User: Which surface does this minibinder cover on its target, a bacterial cytoplasmic protein?

Target: MKNVVLFAFRGDSMCFIHVLLYGIELSESGINIRVVLEGESTKLIPELYNENSPLYNLAQKAIKLNLFEGVCKACSTMMGTIEEAKKRNLNILSDMSGHAGMARFINNGFEVITF

Starting binder: GRGRRGGAASEEERREALRRQREYLRAMRRARRDPRRRAAVVAAFGPWNIRLYMRSPELFMEVADEAEREVEREQ

Computed backbone of the complex, before any changes:
Amino acid sequence: MKNVVLFAFRGDSMCFIHVLLYGIELSESGINIRVVLEGESTKLIPELYNENSPLYNLAQKAIKLNLFEGVCKACSTMMGTIEEAKKRNLNILSDMSGHAGMARFINNGFEVITF
Amino acid sequence: GRGRRGGAASEEERREALRRQREYLRAMRRARRDPRRRAAVVAAFGPWNIRLYMRSPELFMEVADEAEREVEREQ
């Protein structure tokens, strides 16, 4: 089975919609897929749970498929979304100086794709 | 001495950093789910948050955690 992790860095909603679409597509194709929110994408965390957000339906599908590996602690703190992430029980990742590192994915055979 | 300056400056830096982090968290809570207000708060505090992290990732993470605990107690 192939292992893929998508690292979303950009906070642009049009870009992030594609992260969600690929995550769902790869998961439904039987690939072991994970999504990590890094950088400015952590500002989008409240929108994943806001039914009025254009991201909501795709984000909720990704949540039901258990695609979110976690979110960067330092970046979600800087973007003011860390409390929402904790409230929603998202994993808070901080293994690289407070950020979500890539090494553990690469060491475990994941292909890393960045957005 | 210069070796001790790091310790004294770190204490002053820590107090100021903690104060600023509390201000940031309170401002974000007041903005709640309003995208315009949240964006304005991030813009106002963003350069300072980045500078603090670049100066010391450890200090930034410590004061961020402490500020969260303090503001949570106020709820």
């Amino acid at each position: 089975m192939k292992n893929v992790v998508l690292f979303a860095f950009r906070g642009d909603s049009m870009c992030f919609i594609h992260v969600l679409l690929y995550g769902i597509e790869l998961s439904e194709s039987g690939i072991n897929i994970r999504v990590v929110l890094e950088g400015e994408s952590t500002k989008l965390i409240p929108e994943l749970y806001n039914e009025n957000s254009p991201l909501y339906n795709l984000a909720q599908k990704a949540i039901k498929l258990n695609l979110f590996e976690g979110v960067c602690k330092a970046c979600s703190t800087m973007m003011g979304t860390i409390e929402e992430a904790k409230k929603r029980n998202l994993n808070i990742l901080s293994d690289m100086s407070g950020h979500a590192g890539m090494a553990r994915f690469i060491n475990n055979g994941f292909e890393v794709i960045t957005f | 001495g210069r070796g001790r300056r790091g310790g004294a400056a770190s204490e002053e830096e820590r107090r100021e950093a903690l104060r600023r982090q509390r201000e940031y968290l309170r401002a974000m809570r007041r903005a709640r789910r309003d995208p315009r207000r949240r964006a304005a708060v991030v813009a106002a505090f963003g350069p300072w948050n980045i500078r603090l992290y670049m100066r010391s990732p450890e200090l930034f993470m410590e004061v961020a955690d402490e500020a969260e605990r303090e503001v949570e107690r106020e709820q």

Expert: The three-helix binder covers a helical patch from target K73 to K86, plus the loop from M96 to H99. Target M78 and M79 offer nonpolar surface, G80 exposes backbone, and K73, E83 and K86 supply charges. All structures and outcomes here, whether gains, losses or ties, are computed rather than measured.

User: The first trial mutates the binder with R33→L and V42→I. Loop residue R33 lies near the like-charged target R88, and V42 in helix 2 rests against target M79. What happens?

Expert: The pair is predicted to be severely damaging. No reliable binding pose emerges, so the cause is unclear. The start remains the reference, the best design so far, on which each trial builds.

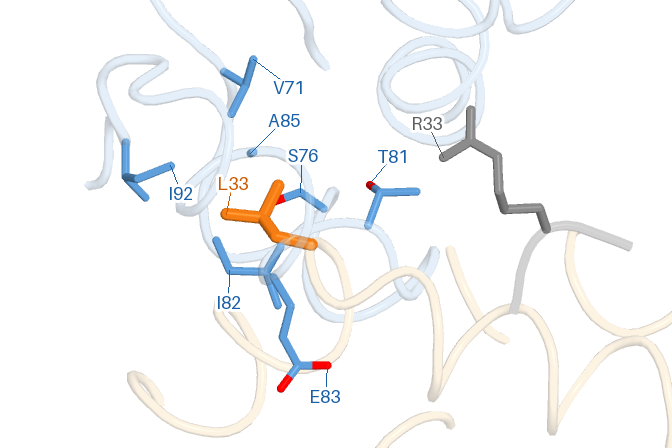
Binder R33→L laid onto the earlier pose near target T81, I82 and E83, with the old side chain gray, the new one orange and target residues blue. These views use one predicted model apiece and draw its polar contacts as dashes; the discussion ignores those that don't recur across predictions.

User: What about Y24→F? This helix 1 tyrosine touches target M78 and G80 and hydrogen-bonds to their backbone.

Expert: The modelled interface improves, and this becomes the reference. F24 keeps the packing without the hydrogen bonds, and binder R33 no longer sits close to target R88. The ring probably matters more here than the hydroxyl, which must shed water to bind.

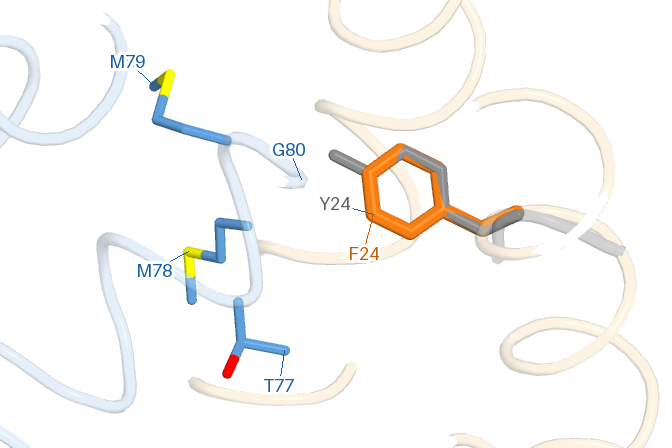
Binder Y24→F beside target T77, M78, M79 and G80.

User: And D65→G, in helix 3, where the aspartate forms a salt bridge with target K73?

Expert: The variant is expected to be a weaker binder and is dropped. Glycine makes no lasting target contact. The lost charge pair is a likely cause, and glycine may also loosen the helix.

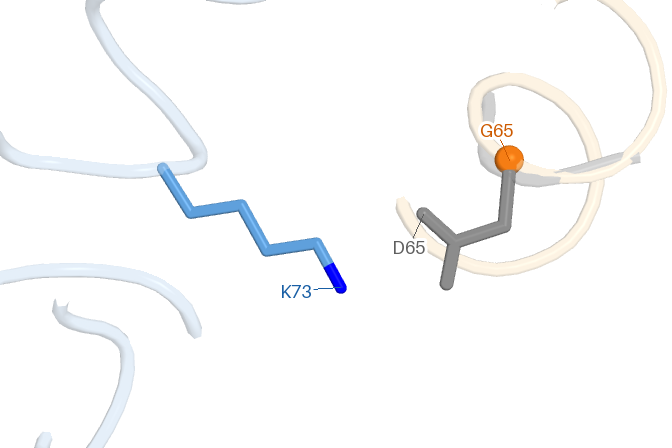
Binder D65→G beside target K73.

User: Next is Y53→N in helix 2. Y53 lies against target M78 and H99, hydrogen-bonding to H99 and the backbone of target S97.

Expert: That is computed to be strongly unfavorable, so Y53 stays. Asparagine still reaches target M78 and bonds to H99, but loses the H99 packing and S97 bond. New contacts elsewhere, including binder E58 with target S97, do not compensate. The large ring seems suited to spanning the target's helix and loop.

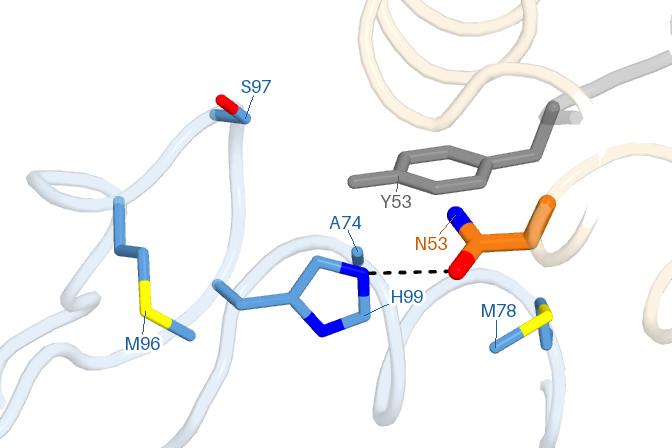
Binder Y53→N among target M78, S97 and H99.

User: How do F24→Y and V63→A fare together? F24 covers target M78 and G80, while V63 in helix 3 has no steady contact with the target.

Expert: The modelled interface deteriorates, and neither is kept. Y24 hydrogen-bonds to the backbone of target T77, M78 and G80, and A63 stays off the interface. This fits the earlier preference for phenylalanine, though alanine could also affect the binder's fold.

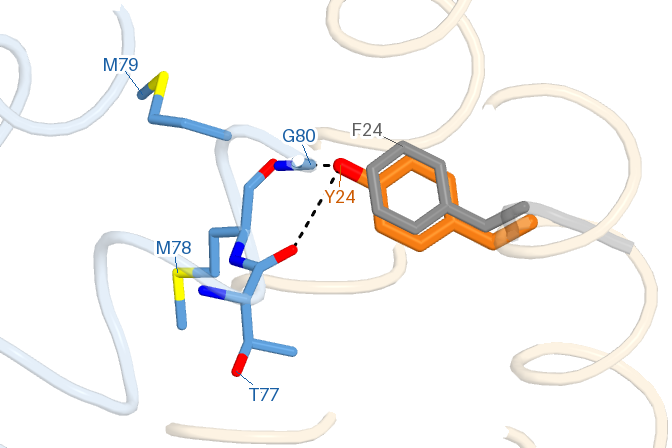
Binder F24→Y beside target T77, M78 and G80.

User: Now F24→L, R29→M and E68→F. F24 meets target M78 and G80, and R29 in helix 1 pairs with target E83. E68 in helix 3 lies against target E83 and K86, forming a salt bridge with the lysine.

Expert: The result is expected to be a much weaker binder, with no dependable pose, and is discarded. Removing a ring and the charges behind the salt bridges may be too much at once, but their shares cannot be separated.

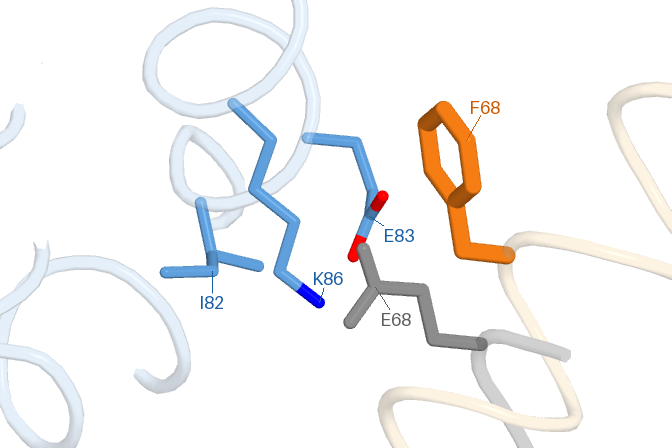
Binder E68→F near target I82, E83 and K86.

User: What of E68→D with E72→S? Both helix 3 glutamates sit near the negative target E83, and E68 also touches it and pairs with target K86.

Expert: They are predicted to be damaging, so the reference stands. D68 keeps the salt bridge but loses the packing, and S72 makes no stable contact. Less repulsion is evidently not enough, perhaps because glutamate's length helps at position 68.

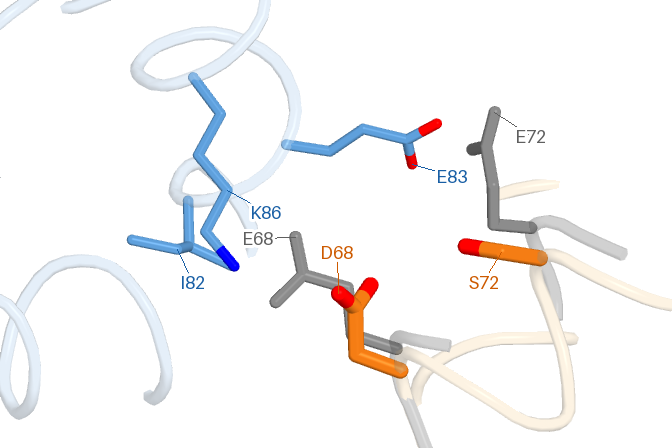
Binder E68→D and E72→S near target E83 and K86.

User: Suppose F24→Y comes with R38→T. F24 rests on target M78 and G80, and R38 in helix 2 hydrogen-bonds to the G80 backbone.

Expert: The modelled interface deteriorates sharply, and both are rejected. Y24 bonds to the backbone of target M78 and G80, while T38 loses contact. Threonine is probably too short to replace arginine, although both mutations may contribute.

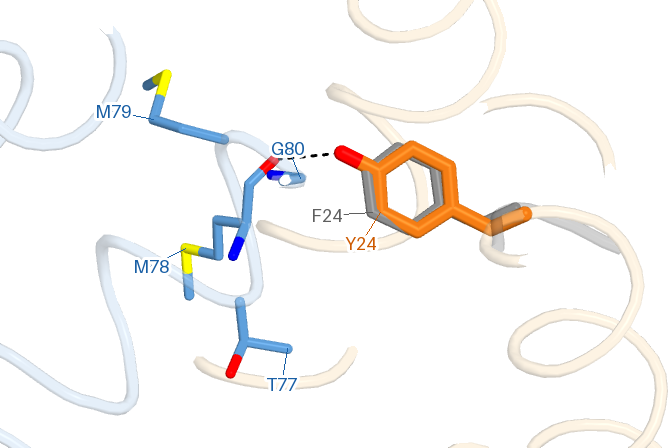
Binder F24→Y beside target M78, M79 and G80.

User: In helix 2, what about G46→I, N49→Q and I50→P? G46 has no regular target contact, while N49 and I50 only graze target M78.

Expert: The set is computed to be unfavorable and is not retained. Q49 lies against target M78 and bonds to its backbone, P50 grazes it, and I46 brushes M78 and M79. Proline may distort the helix enough to outweigh the added contacts.

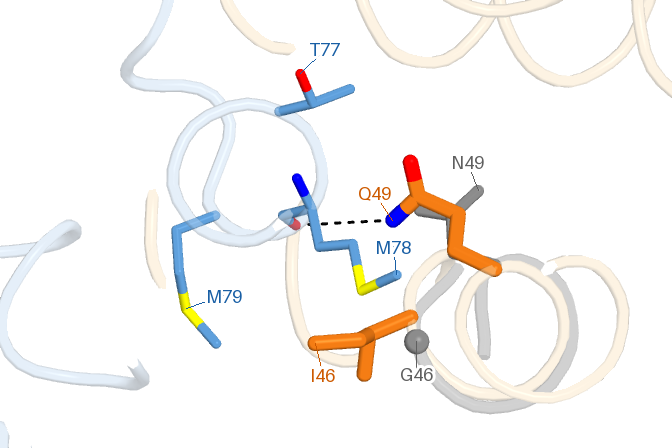
Binder N49→Q and G46→I beside target T77, M78 and M79.

User: Consider Y53→R with A64→I. Y53 links target M78, S97 and H99, and A64 in helix 3 lightly contacts target T77.

Expert: This is predicted to be highly damaging and yields no trustworthy pose, so the reference holds. As with asparagine, losing the ring at 53 is a plausible cause, though isoleucine could also crowd the interface.

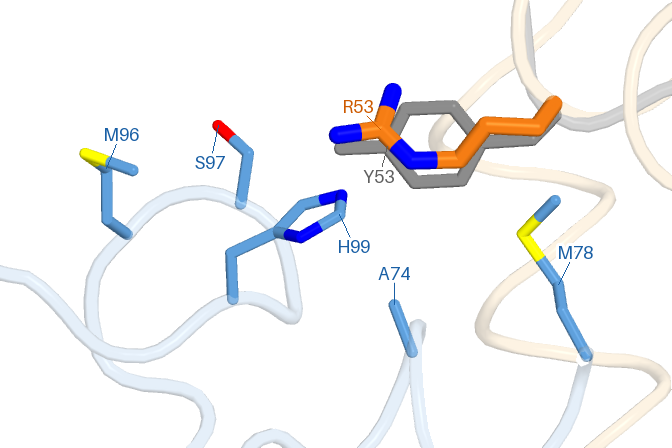
Binder Y53→R among target M78, S97 and H99.

User: And Q21→E, I50→T and E68→R? Q21 in helix 1 skims target T77, I50 skims target M78, and E68 contacts target E83 and K86.

Expert: A far weaker binder is expected, and none is adopted. Its placement on the target is uncertain. Arginine at 68 would face a like charge in target K86, but that mutation is not isolated.

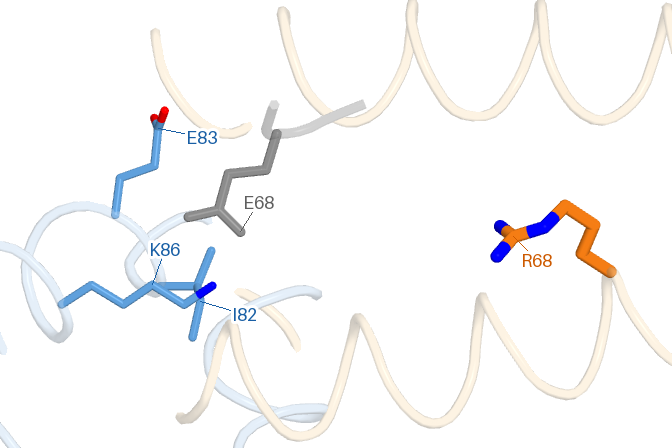
Binder E68→R laid onto the earlier pose near target I82, E83 and K86.

User: How about L25→Y with G46→L? L25 in helix 1 just reaches target E83, and G46 makes no lasting contact.

Expert: The pair is predicted to be advantageous and joins F24 in the reference. Y25 settles against target I82 and E83, L46 covers target M78 and M79, and binder F60 gains target A74. Binder R33 is again near target R88. The larger side chains probably fill unused space, though neither earns the credit alone.

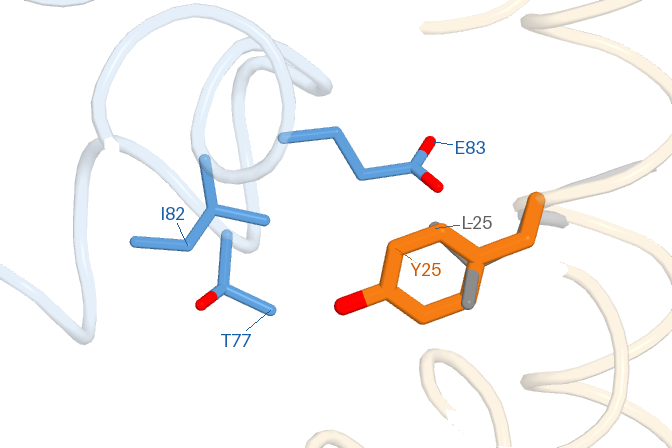
Binder L25→Y beside target T77, I82 and E83.

User: What follows from F24→Y, N49→Q and E72→A? F24 contacts target M78 and G80, N49 brushes M78, and E72 now has no steady target partner.

Expert: They are predicted to be tolerated, with about the same outcome, so the reference is unchanged. Y24 bonds to the backbone of target T77, M78 and G80, Q49 meets M78, and A72 stays clear. However, binder Y25 and F60 lose their recently gained contacts. Gains and losses may cancel, so tyrosine's cost at 24 seems to depend on context.

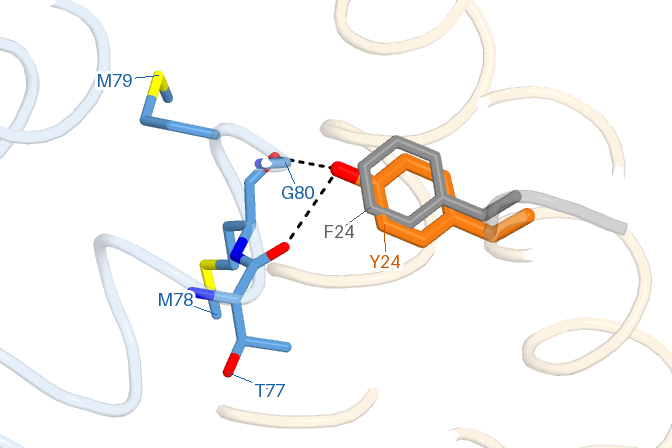
Binder F24→Y near target T77, M78 and G80.

User: What does R38→T do alone, given the arginine's hydrogen bond to the backbone of target G80?

Expert: It is computed to be unfavorable, and R38 stays. Threonine makes no steady contact, and binder F60 loses target A74. This supports the inference that arginine's reach to the backbone matters.

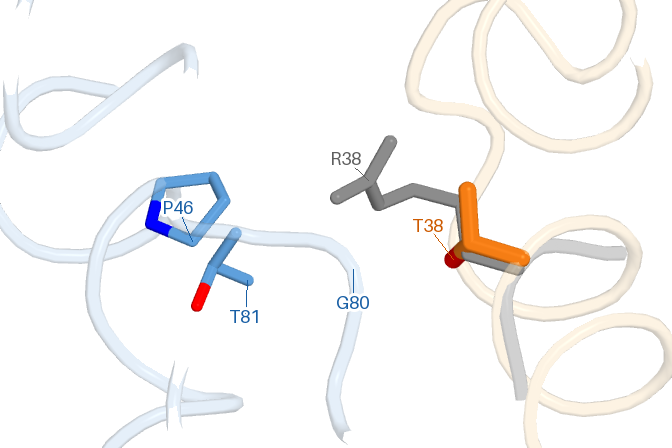
Binder R38→T near target P46, G80 and T81.

User: Then Q21→M, I50→Q and E72→A? I50 grazes target M78, and the others have no persistent target contact in this reference.

Expert: A stronger binder is expected, and all three are carried forward. Q50 still only grazes target M78, while M21 and A72 stay off the target. Binder R33 loses its proximity to target R88, but the contacts do not clearly explain the gain.

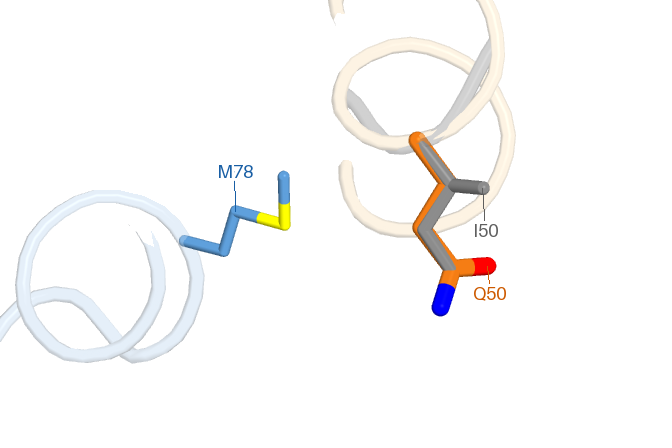
Binder I50→Q beside target M78.

User: What about M28→V, R38→Y and D65→L? M28 in helix 1 lies on target G80, R38 bonds to the G80 backbone, and D65 pairs with target K73.

Expert: The combination is computed to be very unfavorable and is set aside. V28 still meets target G80, Y38 touches target K43 and T81 and bonds to the M79 backbone, and L65 contacts target T77. The salt bridges from binder positions 65 and 29 disappear. The new contacts apparently cannot replace the lost polar ones, consistent with the single mutations at 38 and 65.

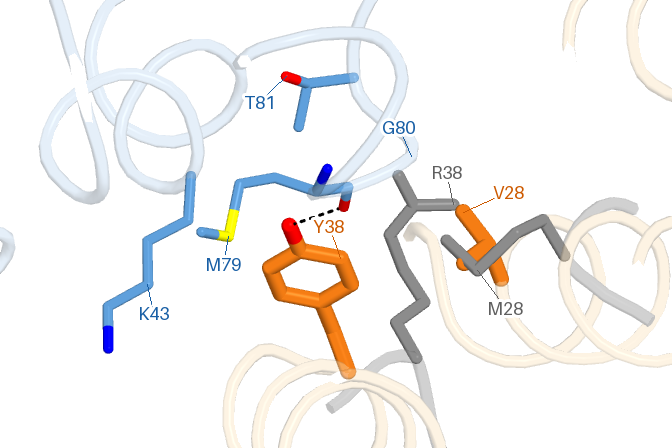
Binder R38→Y and M28→V near target K43, M79, G80 and T81.

User: Which design is best overall?

Expert: The one carrying Q21→M, Y24→F, L25→Y, G46→L, I50→Q and E72→A. It is expected to be a much stronger binder than the start, and its interface is predicted with confidence.

Final binder: GRGRRGGAASEEERREALRRMREFYRAMRRARRDPRRRAAVVAAFLPWNQRLYMRSPELFMEVADEAEREVAREQ

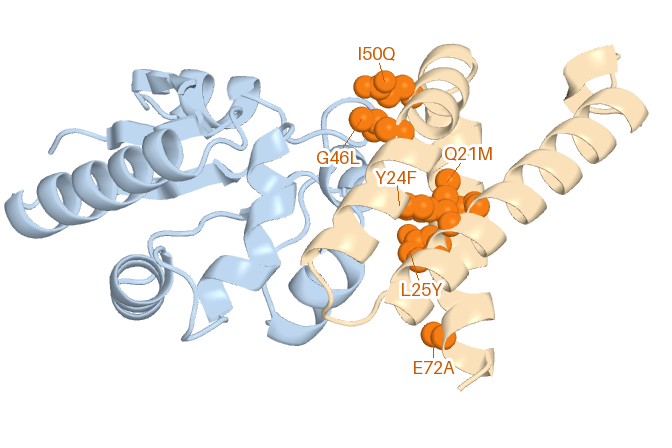
The final complex, with the target pale blue, the binder pale orange and side chains differing from the start as orange spheres.

User: So what does this target want from a binder?

Expert: The predictions favor broad, largely nonpolar coverage. Binder F24 and M28 cover target G80, V42 and L46 meet the target's M78 and M79 patch, and Y25 lies against target I82 and E83. Binder F60 and M61 adjoin target A74, although they are never mutated. Tyrosine suits position 53, combining a ring with hydrogen bonds to the target loop.

Around that center, they favor binder R38 reaching the target G80 backbone and D65 pairing with target K73. Binder R29 opposite target E83 and E68 opposite target K86 also appear useful, though they change only alongside other mutations.

The predictions argue against losing the ring at 53, shortening 38, removing the charge at 65 and, less certainly, putting proline in helix 2. Extra hydrogen bonds alone, as with tyrosine at 24, do not ensure stronger predicted binding.